Target, a Wzt C-terminal domain-containing protein from Chloroflexota: MPEYIKGGRMRLGWSVLCNDFERHDDGTLTLERVFTDTALGIPLLSPPPVHVTLNPPVVLVAYWYSESELDQGRYPAVLRVLAPADNQILTEWHFAIDLLSSTSNLTIFHLSDLIFVGDGMYEVHIDVQEFGEWSLVSRNSIFLRKTVQ

Starting design, a 93-residue minibinder: MSDEERLYEAEDLEGGYRLFAYGPDDDEPVEVFRLARSLPDDARDLEPANSALLEALERAYRARPGRPLFLEQYDSDGRLVARALLVGVEDDD

The site is mostly β-strand. The binder's fourth strand pairs with the target backbone from Leu29 to Val34, while its second helix lies across target Trp14, Ser15, Thr36 and Arg139. All structures, and all gains, losses and neutral effects described here, are computed rather than measured.

## Candidate 1

Leu53Asn + Glu90Asp changes a helix residue grazing target Trp14 and a loop residue grazing target Arg33. Predicted affinity moves sharply downward. No reliable pose emerges, but a polar asparagine may be a poor neighbor for the tryptophan ring.

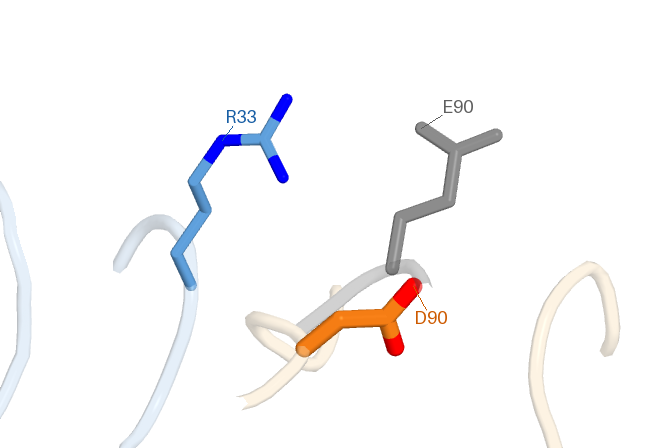
Glu90Asp by target Arg33, laid onto the earlier pose, with the old side chain gray, the new one orange and target residues blue. In every panel, a dashed line is a polar contact in that particular model; the text goes by what most predictions agree on, which may be fewer bonds.

## Candidate 2

In Asp45Phe + Leu54Met, the loop aspartate lightly touches target Leu136, and the helix leucine brushes target Ser15, Val16, Arg139 and Asn140. Predicted binding deteriorates greatly. The placement is uncertain, and such faint original contacts do not explain the loss.

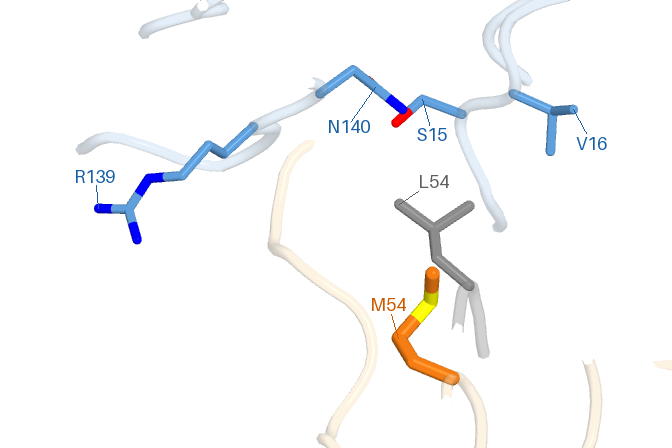
Leu54Met, laid onto the earlier pose, with target Ser15, Val16, Arg139 and Asn140.

## Candidate 3

Asp41Ala + Leu54Gln replaces the same leucine and a loop aspartate just reaching target Arg11. The binder is expected to attach less firmly, and its pose is unresolved. Losing an acid near the arginine could matter, as could losing leucine's branched, nonpolar shape.

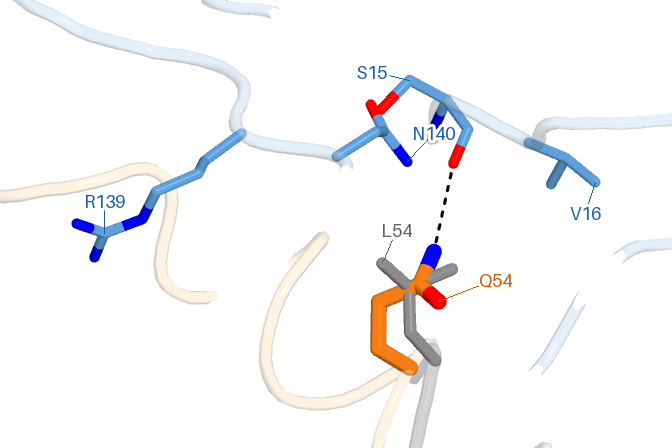
Leu54Gln with target Ser15, Val16, Arg139 and Asn140.

## Candidate 4

Asp45Ser + Ala84Glu alters the aspartate near target Leu136 and a fourth-strand alanine barely reaching target Trp14 and Leu29. The prediction is a far inferior binder. There is no dependable pose, though a carboxylate would plausibly be costly to bury among these hydrophobic groups.

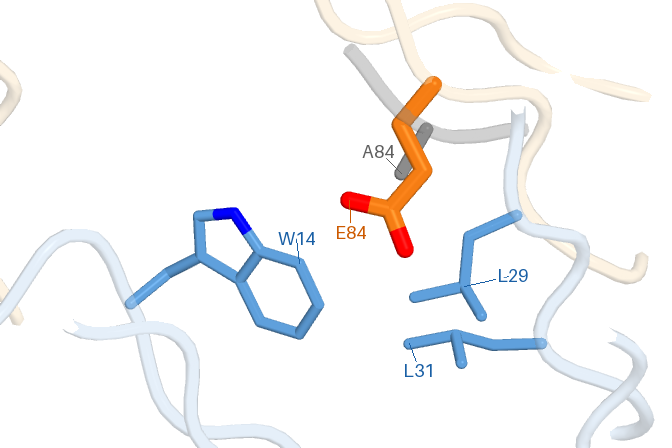
Ala84Glu, laid onto the earlier pose, with target Trp14, Leu29 and Leu31.

## Candidate 5

Asn50Tyr + Tyr61Trp enlarges two residues of the second helix. Asn50 rests on target Leu12 and Trp14 and hydrogen-bonds to the backbone and side chain of target Ser15, while Tyr61 lies against target Val34 and Thr36. Computed affinity falls steeply, leaving no trustworthy pose. Tyrosine probably cannot reproduce the compact amide's hydrogen bonds, and either larger ring may crowd the interface.

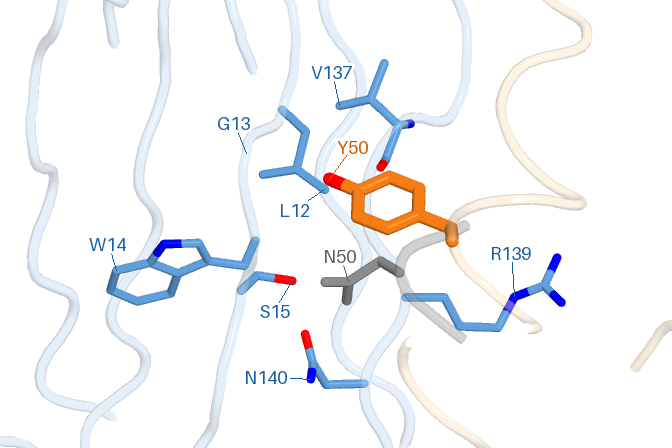
Asn50Tyr, laid onto the earlier pose, with target residues including Leu12, Trp14 and Ser15.

## Candidate 6

Leu71Tyr + Gln73Phe puts aromatics on the third strand, where Leu71 contacts target Trp14 and Gln73 contacts target Gly13. Modelled binding worsens. The pose is uncertain, so crowding by the two rings is only a possible cause.

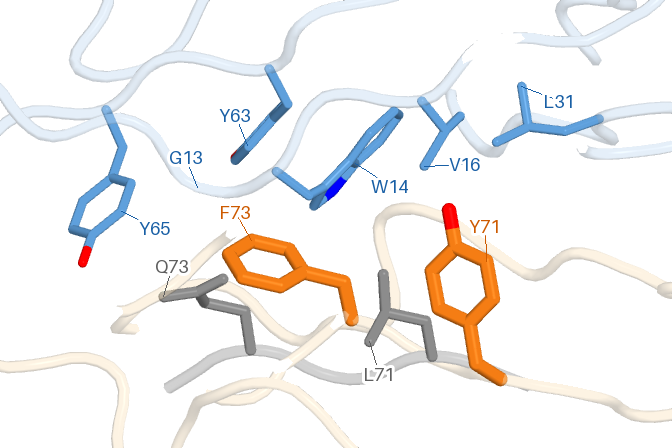
Leu71Tyr + Gln73Phe with target residues including Gly13, Trp14 and Tyr63.

## Candidate 7

In Leu57Asp + Val87Leu, the helix leucine skims target Val16, Val34 and Thr36, and the strand valine makes backbone hydrogen bonds with target Leu31, Arg33 and Val34. The binder is predicted to hold much less firmly, with no settled pose. Backbone pairing does not require valine, so a charge beside the target's valines seems the likelier problem.

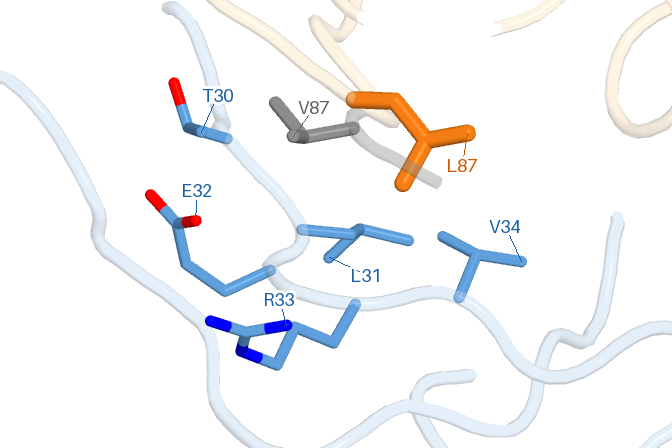
Val87Leu, laid onto the earlier pose, with target Thr30 through Val34.

## Candidate 8

Gly88Phe + Glu90Asp changes the loop after the fourth strand. Both original residues graze target Arg33, and the glycine also grazes target Val34. The result is an inferior binder by prediction, without a clear pose. The loop may need glycine's flexibility, although Glu90Asp could also contribute.

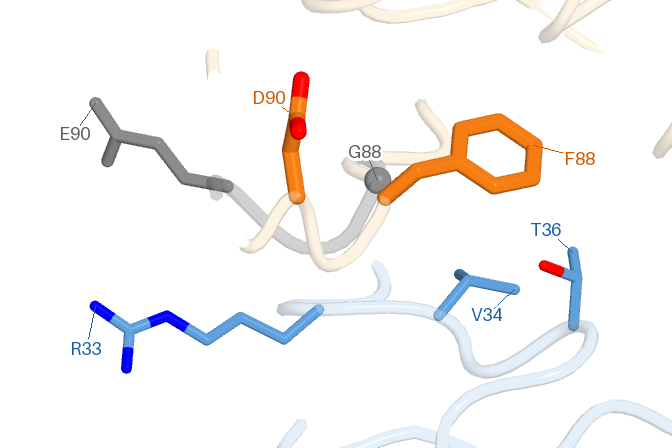
Gly88Phe + Glu90Asp with target Arg33, Val34 and Thr36.

## Candidate 9

Glu47Phe + Glu90Ile removes two acids. Glu47, on the second helix, leans on target Leu136 and forms a salt bridge with target Arg139, while Glu90 sits near target Arg33. Predicted affinity moves downward. No convincing pose results, but neither replacement can pair with an arginine's charge, which may explain the drop.

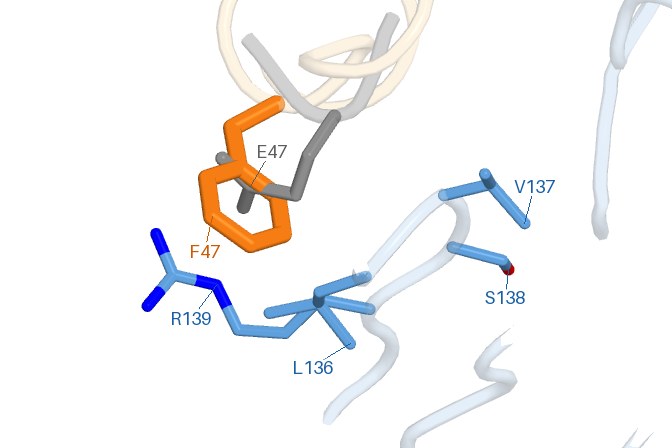
Glu47Phe with target Leu136 through Arg139.

## Candidate 10

The starting design is still the working design. Ala84Val + Leu85Ile changes its fourth strand, where Ala84 scarcely reaches target Trp14 and Leu29, and Leu85 contacts target Thr30 and pairs with the backbone of target Leu29 and Leu31. Predicted binding improves greatly, and this becomes the working design.

Val84 nestles against target Trp14, Leu29 and Leu31. Ile85 keeps the backbone pairing and touches target Thr28 as well as Thr30. Elsewhere, binder Tyr17 gains contact with target Trp14 and binder Gln73 shifts to target Tyr63, while hydrogen bonds to target Glu67 and Tyr63 disappear. Both new residues are β-branched and favor strands, so the pair probably steadies the paired edge while filling hydrophobic space. Their separate contributions are unknown.

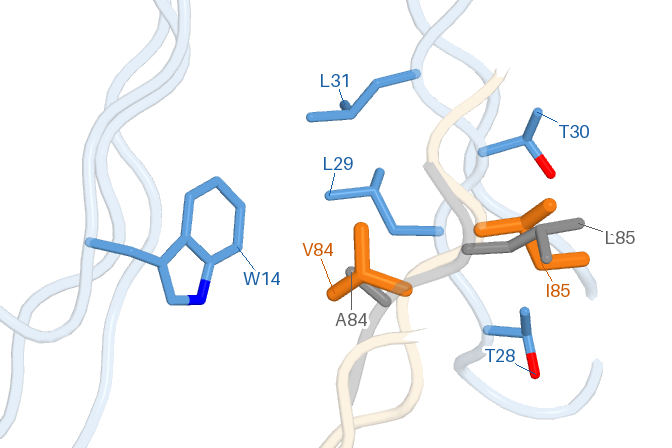
Ala84Val + Leu85Ile with target Trp14 and Thr28 through Leu31.

## Candidate 11

Arg44Ala + Glu47Asp removes a loop charge close to the like-charged target Arg9 and shortens the acid bridging to target Arg139. The binder is expected to attach less firmly, so neither mutation is kept.

Neither new residue holds a steady target contact, and binder Leu46 loses target Arg11. Aspartate is likely too short for the salt bridge, and any relief of repulsion at position 44 fails to compensate.

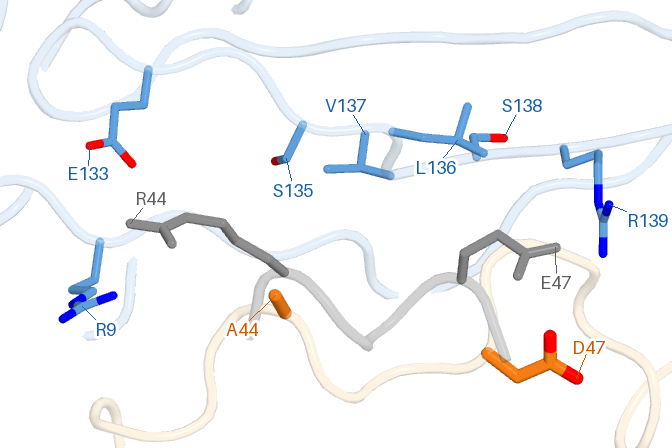
Arg44Ala + Glu47Asp with target residues including Arg9 and Arg139.

## Candidate 12

Leu46Glu + Val87Lys adds two charges. Leu46, on the second helix, lies against target Arg11, and Val87 pairs through its backbone with target Leu31, Arg33 and Val34. The prediction is a superior binder, which becomes the working design.

Glu46 forms a salt bridge with target Arg11 and also touches target Leu12 and Val137. Lys87 preserves the backbone bonds, lies along target Thr30 and bridges to target Glu32. Binder Glu47 gains a backbone bond to target Val137, and binder Arg37 trades its bridge with target Glu67 for a hydrogen bond to target Tyr65. Matching a target charge at each position probably accounts for the pair's gain.

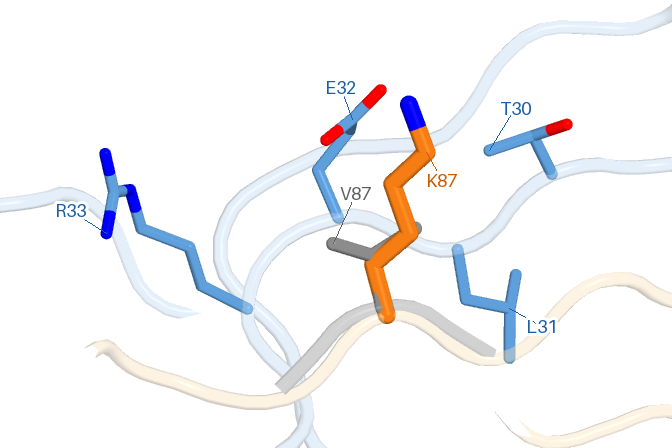
Val87Lys with target Thr30, Leu31, Glu32 and Arg33.

## Candidate 13

In Val81Leu + Val89Glu, the strand valine brushes target Tyr63, and the loop valine sits against target Arg33 and Phe35. Computed affinity is essentially unmoved, and the working design stays.

Leu81 contacts target Tyr63 and Tyr65 and makes a backbone hydrogen bond to the former. Glu89 gives up valine's packing for a hydrogen bond to target Thr38. The gains and losses may simply cancel.

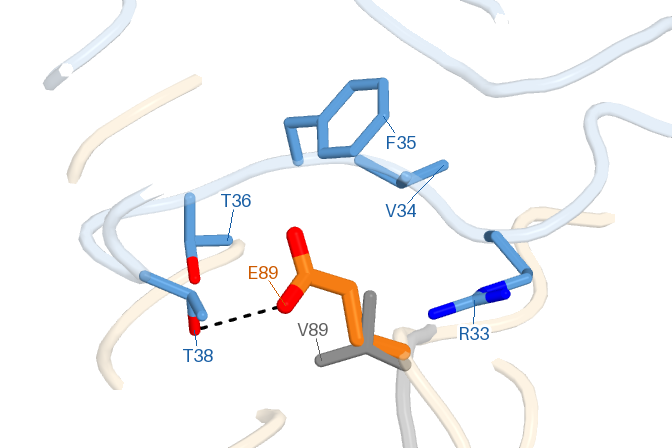
Val89Glu with target residues including Arg33, Phe35 and Thr38.

## Candidate 14

Leu54Asn + Gln73His replaces the leucine skimming target Ser15, Val16, Thr36, Arg139 and Asn140, and the glutamine resting on target Tyr63. Predicted binding deteriorates sharply, and the pair is dropped.

His73 reaches both target Tyr63 and Tyr65, but Asn54 grazes only target Ser15 and Asn140. Binder Glu46 and Glu47 lose their hold on target Val137. Leucine's shape may help seat the helix, which fits the losses with methionine and glutamine, though position 54 never changes alone.

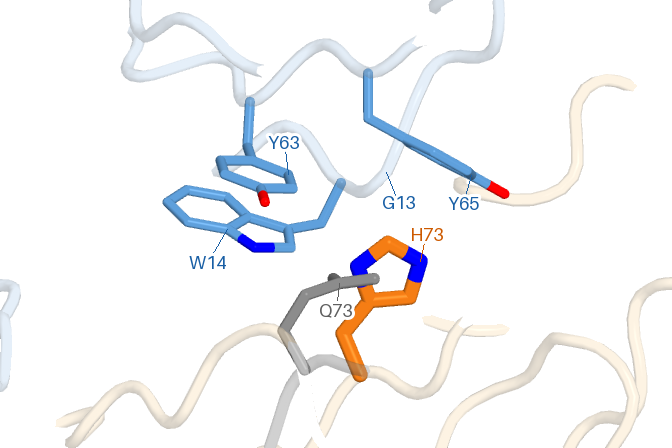
Gln73His with target Gly13, Trp14, Tyr63 and Tyr65.

## Candidate 15

Tyr17Phe + Val84Thr alters two residues contacting target Trp14, one on the first strand and one on the fourth, where the valine also meets target Leu29 and Leu31. The binder is predicted to attach less firmly, and neither mutation is kept.

Phe17 has no steady target contact. Thr84 keeps valine's neighbors but brings a hydroxyl among them. A preference for nonpolar packing would fit both this and the Ala84Glu variant, though losing tyrosine's contact may matter too.

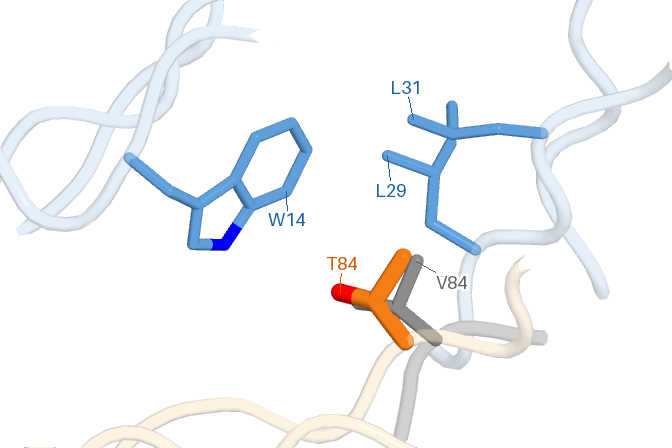
Val84Thr with target Trp14, Leu29 and Leu31.

## Overall design

Candidate 12 is the best overall, carrying Leu46Glu + Ala84Val + Leu85Ile + Val87Lys. It is predicted to bind far better than the starting design, with a confidently modelled interface.

Final sequence: MSDEERLYEAEDLEGGYRLFAYGPDDDEPVEVFRLARSLPDDARDEEPANSALLEALERAYRARPGRPLFLEQYDSDGRLVARVILKGVEDDD

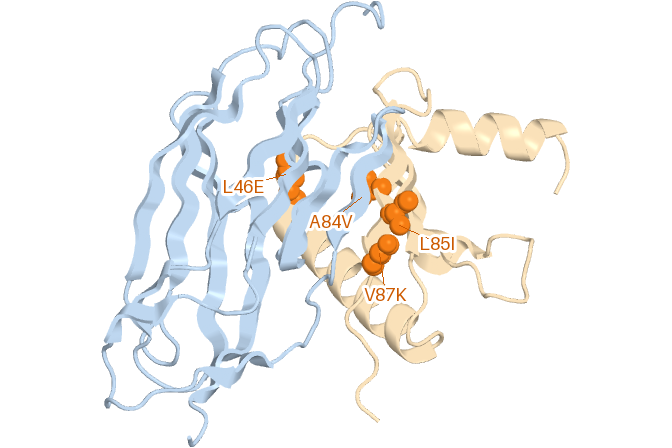
The final complex, with the target pale blue, the binder pale orange and side chains that differ from the start as orange spheres.

## What the target wants

The predictions favor a binder strand paired with the target backbone from Leu29 to Val34, with a nonpolar valine at binder position 84 against target Trp14, Leu29 and Leu31, and isoleucine at 85 over the target's threonines. Binder Tyr17 and Leu71 add cover for that tryptophan. On the helix, the favored designs keep Asn50 hydrogen-bonded to target Ser15 and Tyr61 against target Val34 and Thr36.

Around this core, the predictions favor long, complementary charged side chains: binder Glu46 for target Arg11, binder Glu47 for target Arg139 and binder Lys87 for target Glu32.

They disfavor polar groups at binder positions 53, 57 and 84, bulky rings at 50, 71, 73 and 88, replacing Leu54, and shortening or neutralizing Glu47. Because every mutation comes in a pair, each single-position preference remains an inference.